A tyrosine on a loop of the bacterial protein DifB is the most distinctive residue of this site, and the starting nanobody surrounds it with side chains from its binding loops (CDRs) and framework. All structures and changes in binding described here are predictions, and none has been measured.

DifB target: MSAPADAADQLRAFGLTYPEAHLKSPWPGHADLAVKDKTFAYVSAAGEPFSLSCKLPFTGPEAREMSFVQPTGYGLGKSGWVTASWPDDVADPMAMFRAWIDESYRAQAPKKLVALAPAFAG

Starting nanobody: QLQLVESGGGLVQAGGSMRLSCAASGSIFSSVAGWHRQAPGKQRELVAAINDDGTNYDDSVKGRFTISRDNTKNTVYLQMNSLKVEDTAVYYCARRLSITSNKDYWGQGTQVTVSS

This is the structural model for those sequences.
């Protein structure tokens, strides 16, 4: 149940398809997804265990019931953020995580940019 | 190695103010910082946190405490106003390189005592 070696990079690449999405690198080797300098996904660095944190105003309560999901630390959980490790018991973790990134982008981006994002198809 | 040094604690009268500082050694930045406190017989609890996107506060300190940071000095601050006796605790600075990192760095703690 280890994450595929390129899972974090694939999720970064997916997030970068969103309008004006860019990488924000507060530390060497870390590259998080942001829009208008507001982070919409924290993604693990190369050589670290897989970790994804997203703001999930709609699916967060259900997600927190999963064994591999916790409220995000440093107070972010109160704002709707969750943090996931790689699951053992999900058929298509990448599809689930892409849906998380879509929800988080729509929560963090300005309404004008959200209107430009294509409908999420899964 | 990241080392954190807290300063600014001590004794203060209720209603008073105090500013805590947490300086990090070296050139390593952290994207997430927070202040925790531990009163005698209690668990360590988050008081305030700051990251690139904003700040978070425990409800018991909202409007009285302010977390801030100066990245040019690699220092995080906690301004504590309108102090109450129940704010008496050891205050710990904590940092993490990134939200996704699995390692927190902690300072040694600084005592804050609020007298009635």
């Amino acid at each position: 149940m280890s994450a595929p070696a390129d899972a974090a990079d694939q999720l970064r690449a997916f997030g970068l398809t969103y309008p004006e999405a860019h990488l924000k690198s507060p530390w060497p080797g870390h590259a998080d997804l942001a829009v208008k300098d507001k982070t919409f996904a924290y993604v693990s660095a190369a050589g670290e265990p897989f970790s994804l944190s997203c703001k999930l105003p709609f699916t967060g309560p259900e997600a927190r019931e999963m064994s591999f999901v916790q409220p995000t630390g440093y107070g972010l959980g109160k704002s709707g953020w969750v943090t996931a490790s790689w699951p053992d018991d999900v058929a298509d973790p990448m599809a689930m995580f892409r849906a998380w990134i879509d929800e988080s982008y729509r929560a963090q981006a300005p309404k004008k940019l959200v209107a430009l994002a294509p409908a999420f198809a899964g | 190695q990241l080392q954190l040094v807290e300063s600014g604690g001590g004794l203060v009268q209720a209603g008073g103010s105090m500013r805590l500082s947490c300086a990090a050694s070296g050139s390593i930045f952290s994207s997430v910082a927070g202040w925790h406190r531990q009163a005698p017989g209690k668990q360590r609890e988050l008081v305030a946190a700051i990251n690139d996107d904003g700040t978070n506060y425990d409800d018991s300190v909202k409007g009285r405490f302010t977390i801030s940071r100066d990245n040019t000095k690699n220092t995080v601050y906690l301004q504590m106003n309108s102090l109450k006796v129940e704010d008496t605790a050891v205050y710990y600075c904590a940092r993490r390189l990134s939200i996704t990192s699995n390692k927190d760095y902690w300072g040694q703690g600084t005592q804050v005592t609020v007298s009635s």

Numbering runs sequentially along each chain, without an antibody scheme. Each mutant is compared with the template, the best design so far.

Q: What does L97R, in CDR3, do?

A: It is predicted to improve binding and becomes the template. Arginine lies against the target's Trp27, as leucine did, and its positive charge may suit that electron-rich ring. Elsewhere, binder Ser98 gains a hydrogen bond to target His30, while binder Ile28 leaves Trp27.

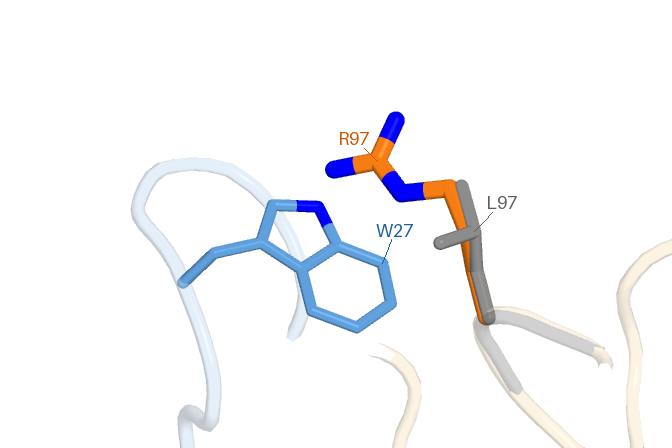
L97R beside target Trp27, with the old side chain gray, the new one orange and the target blue. The close-ups each come from a single predicted structure, whose polar contacts are dashed; the discussion ignores those that don't recur across predictions.

Q: How does D104A, late in CDR3, fare?

A: Predicted binding is far weaker. Aspartate rests against the target's Tyr74 and hydrogen-bonds to it, whereas alanine hardly reaches it and has no side-chain oxygen to accept that bond. Binder Asp53 also loses its bond to the backbone of target Thr39.

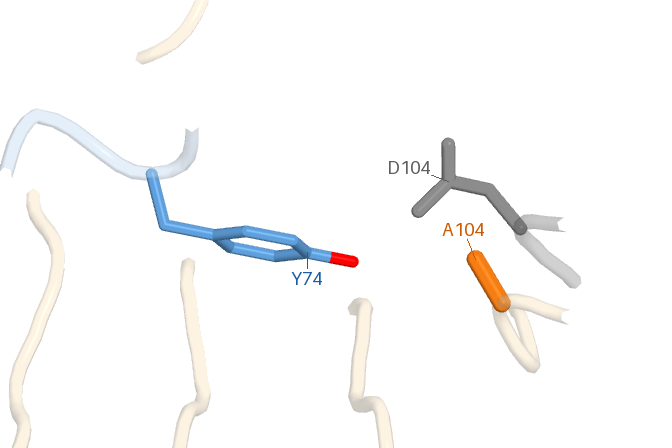
D104A with target Tyr74.

Q: What about R97N in CDR3?

A: It scores below the template. Asparagine still touches target Trp27, so contact alone seems insufficient. A short, neutral amide may offer the ring less than arginine does.

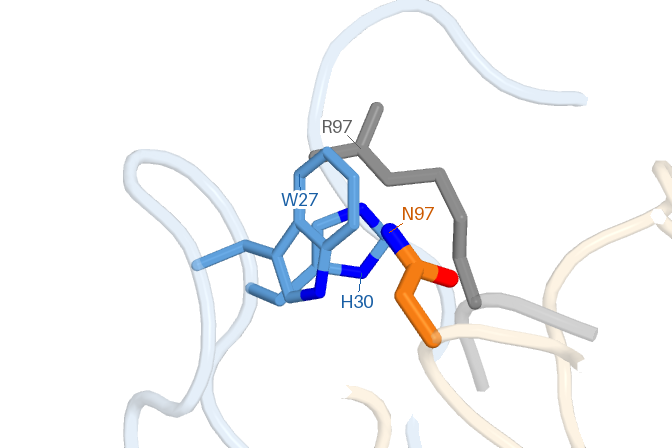
R97N with target Trp27 and His30.

Q: What happens with T100R, also in CDR3?

A: By the model, this mutant is far less likely to bind. Threonine nestles among target Tyr42, Val43, Ser44 and Ser51, but with arginine the nanobody cannot be placed reliably. The space probably suits a small side chain.

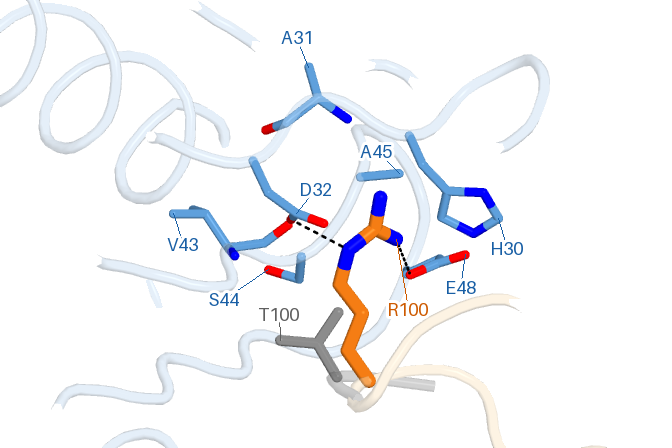
T100R near target His30, Asp32, Val43, Ser44 and Glu48.

Q: How does D53F, in CDR2, compare?

A: It is a much poorer predicted binder. The template's aspartate forms a salt bridge with target Lys24 and hydrogen-bonds to both backbone and side chain of target Thr39. A phenyl ring can make none of these bonds, which may be why no dependable pose emerges.

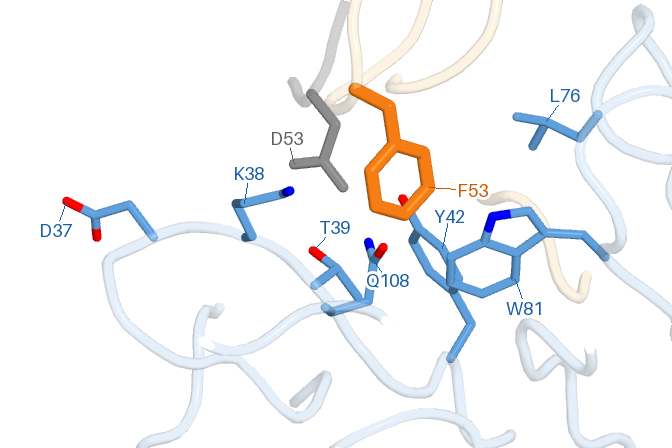
D53F near target Lys38, Thr39, Tyr42 and Trp81.

Q: What does R97Y do in CDR3?

A: Predicted binding is weaker. Tyrosine lies against target Trp27 and adds a backbone hydrogen bond to it, but binder Ser98 stops packing against target His30. With leucine, asparagine and tyrosine all trailing arginine, positive charge is a plausible advantage here.

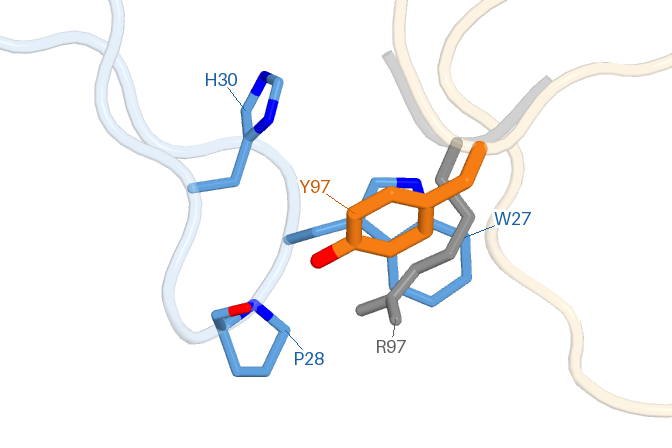
R97Y with target Trp27, Pro28 and His30.

Q: And N51R, in CDR2?

A: It scores about level with the template and is not kept. Asparagine only grazes target Tyr42 and Leu76, while the longer arginine settles against Leu76. Binder Asp53 gains a hydrogen bond to Tyr42 but loses its salt bridge to target Lys24, and binder Ser98 loses its bond to target His30. Gains and losses may cancel.

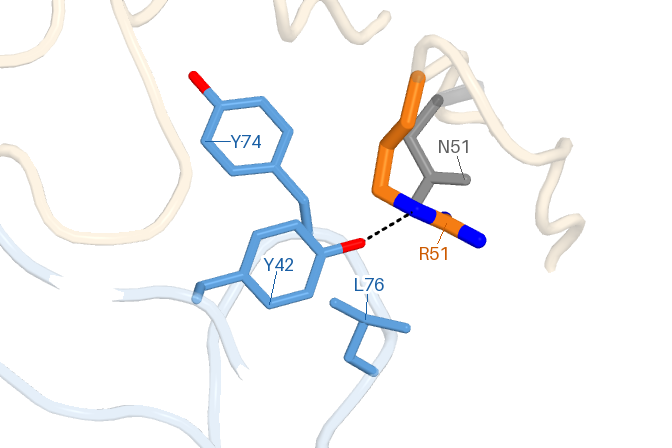
N51R with target Tyr42, Tyr74 and Leu76.

Q: What follows from D53E in CDR2?

A: It is predicted to impair binding. Glutamate keeps the bonds to target Thr39, adds one to target Gln108 and touches target Trp81. The salt bridge with target Lys24, however, passes to binder Asp52. The shorter acid seems to place its charge better.

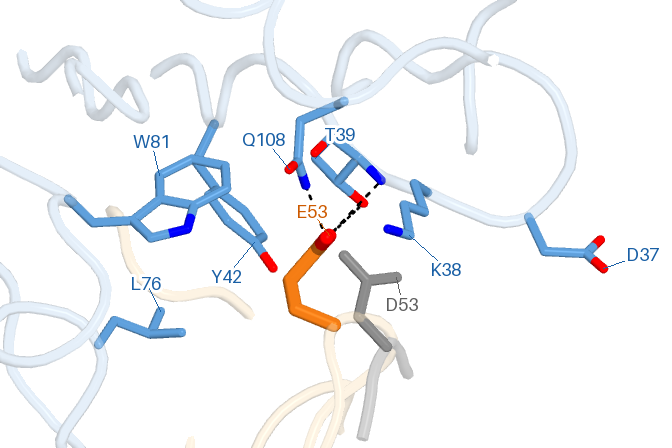
D53E near target Thr39, Trp81 and Gln108.

Q: How does R96Y, in CDR3, turn out?

A: It scores far below the template. Tyrosine keeps arginine's contact with target Tyr74 and adds target Tyr42, but the nanobody shifts. Binder Leu2 and Ile28 now reach target Trp27, while binder Asp53 loses its bonds to target Lys24 and Thr39. The added packing apparently cannot replace those polar links.

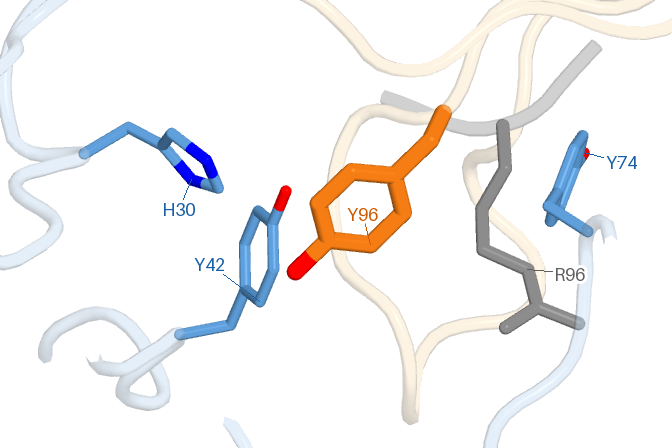
R96Y with target His30, Tyr42 and Tyr74.

Q: What is the effect of D104W in CDR3?

A: Predicted binding is much weaker, and the pose is uncertain. Tryptophan cannot accept a hydrogen bond from target Tyr74 as aspartate can, and its bulk may crowd the ring.

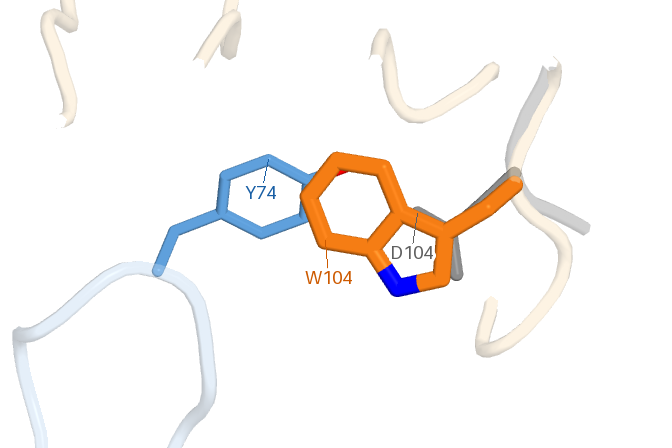
D104W laid onto the template's pose, with target Tyr74.

Q: What about G34W, in CDR1?

A: The model finds it far less likely to bind and gives no trustworthy placement. Glycine only brushes target Tyr74, but light contact need not mean spare room. Tryptophan may take space that the tyrosine needs.

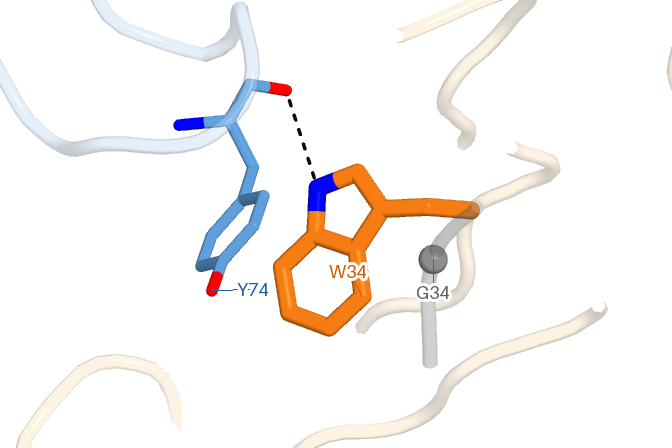
G34W with target Tyr74.

Q: How does Y57E, in CDR2, fare?

A: Predicted binding is essentially unchanged, and the template stays. Tyrosine just skims target Lys78, and glutamate finds no lasting partner despite its complementary charge. Binder Asn56 loses contact with target Gly75 and the Tyr74 backbone, at little apparent cost.

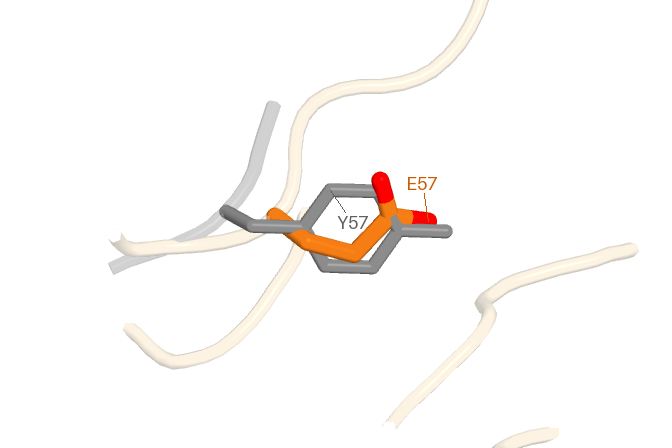
Y57E, with no target residue close enough to be drawn.

Q: What does S98R do in CDR3?

A: It scores about the same and is not carried forward. Arginine still touches target His30 but trades serine's hydrogen bond there for one to the backbone of target Val43 and a salt bridge with target Glu48. Binder Arg97 comes away from target Trp27, perhaps offsetting the gains.

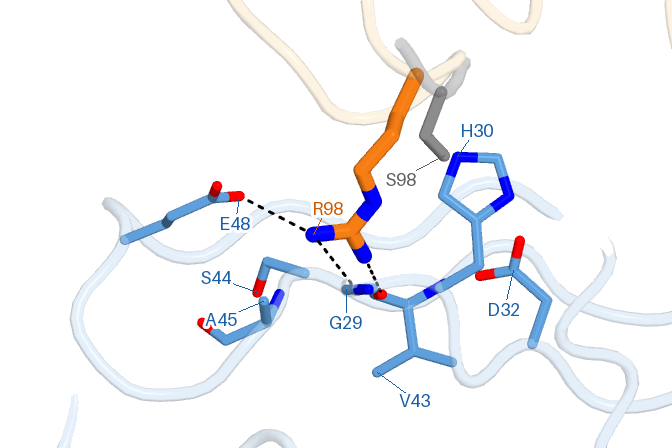
S98R near target His30, Val43 and Glu48.

Q: And D53S, in CDR2?

A: It is a far poorer predicted binder, with no reliable pose. Serine is polar but lacks aspartate's charge for target Lys24 and some of its reach toward target Thr39. Since glutamate costs less than serine or phenylalanine, negative charge appears important here.

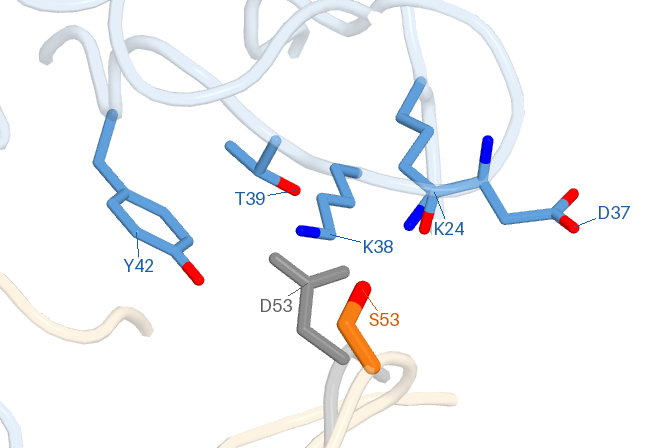
D53S laid onto the template's pose, near target Lys24 and Thr39.

Q: What happens with D52E in CDR2?

A: Predicted binding is stronger, and this mutant becomes the template, retaining L97R. Aspartate scarcely meets target Lys24, and glutamate only grazes that lysine and target Pro26. Binder Ser98 gains contact with target Trp27, but the contacts do not clearly explain the improvement.

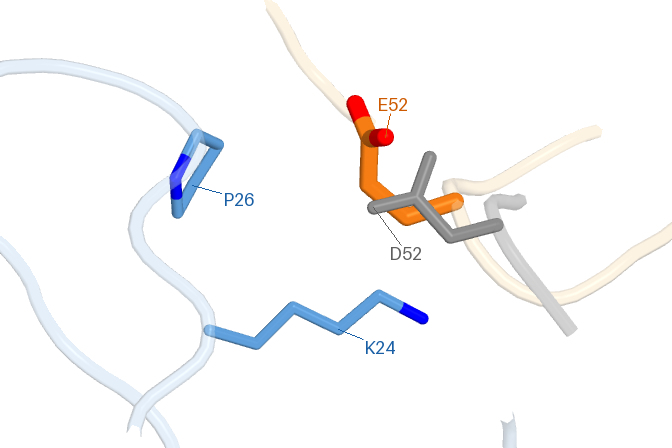
D52E with target Lys24 and Pro26.

Q: How does D104G, in CDR3, compare?

A: It scores far below the template. Glycine gives up both the hydrogen bond and the packing with target Tyr74. Small and large replacements fare alike, suggesting that aspartate's chemistry matters beyond its size.

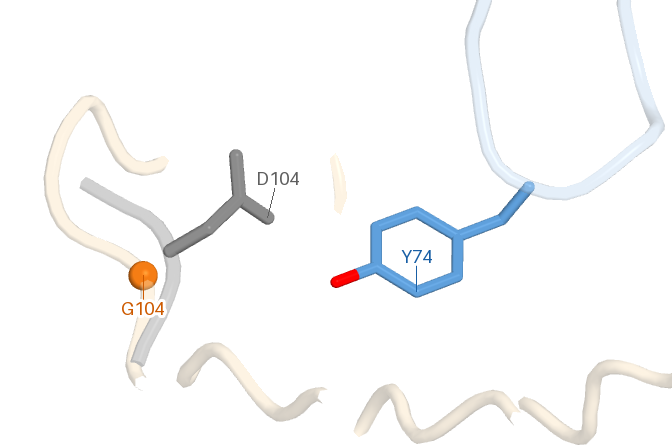
D104G with target Tyr74.

Q: What is the effect of F29Y, in CDR1?

A: It is a comparable predicted binder and is not adopted. Tyrosine keeps phenylalanine's contact with target Pro26 and also reaches target Trp27, while binder Ser31 leaves Pro26. Either aromatic ring seems acceptable.

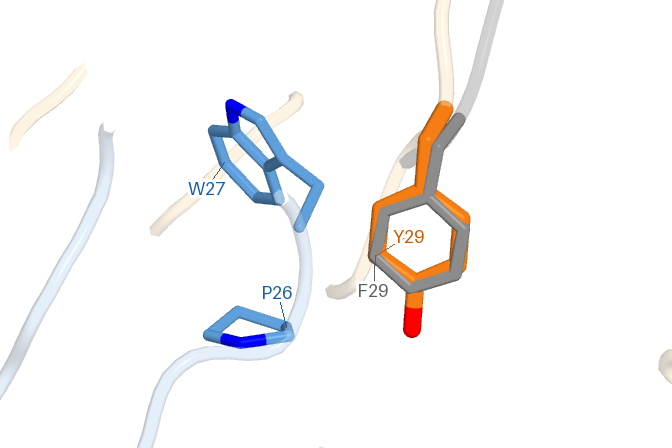
F29Y with target Pro26 and Trp27.

Q: What does V32N do in CDR1?

A: It is predicted to impair binding greatly. Asparagine touches target Tyr74 as valine did, but the nanobody moves. Binder Asn51 gains contacts with target Tyr74 and Leu76, and binder Glu52 takes over from Asp53 at target Lys24. Meanwhile, binder Leu46 leaves Tyr74 and binder Ser31 leaves target Pro26. A polar amide probably suits the greasy lining around the tyrosine poorly.

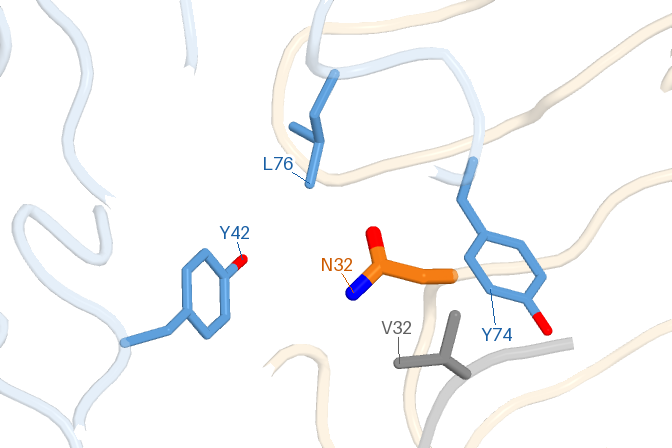
V32N with target Tyr42, Tyr74 and Leu76.

Q: Which design is best overall?

A: L97R+D52E is a far better predicted binder than the starting nanobody, though its interface is modelled with only moderate confidence.

Final nanobody: QLQLVESGGGLVQAGGSMRLSCAASGSIFSSVAGWHRQAPGKQRELVAAINEDGTNYDDSVKGRFTISRDNTKNTVYLQMNSLKVEDTAVYYCARRRSITSNKDYWGQGTQVTVSS

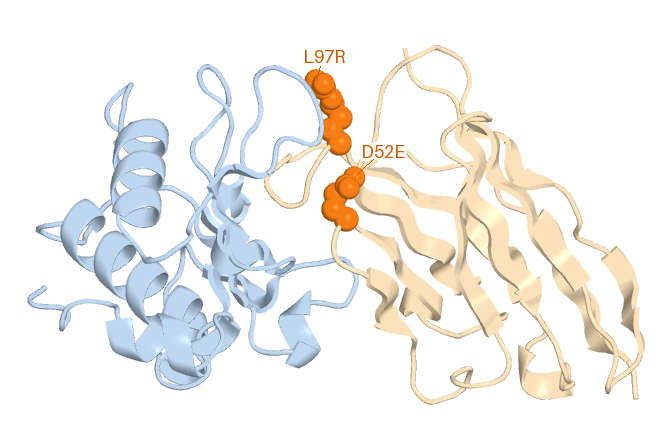
The final complex, with DifB pale blue, the nanobody pale orange and the L97R+D52E side chains as orange spheres.

Q: What does DifB want from a binder?

A: The predictions favor enclosing target Tyr74 with binder Val32, Leu46, Ala49, Ala94 and Arg96, with Asp104 supplying a hydrogen bond and Gly34 apparently leaving room. They favor a short acid, binder Asp53, facing target Lys24 and Thr39, with glutamate beside it at 52. In CDR3, they favor Arg97 against target Trp27 and compact Thr100 beside target Tyr42 and Val43. Binder Ile99, never varied, adds hydrophobic contact with target Tyr42, Thr72 and Leu76.

Binder positions 29, 51, 57 and 98 each tolerate the one mutation tried. The predictions disfavor replacing Asp53 or Asp104, adding bulk at 34 or 100, a polar amide at 32 and an aromatic ring at 96, even where such a change brings new contacts.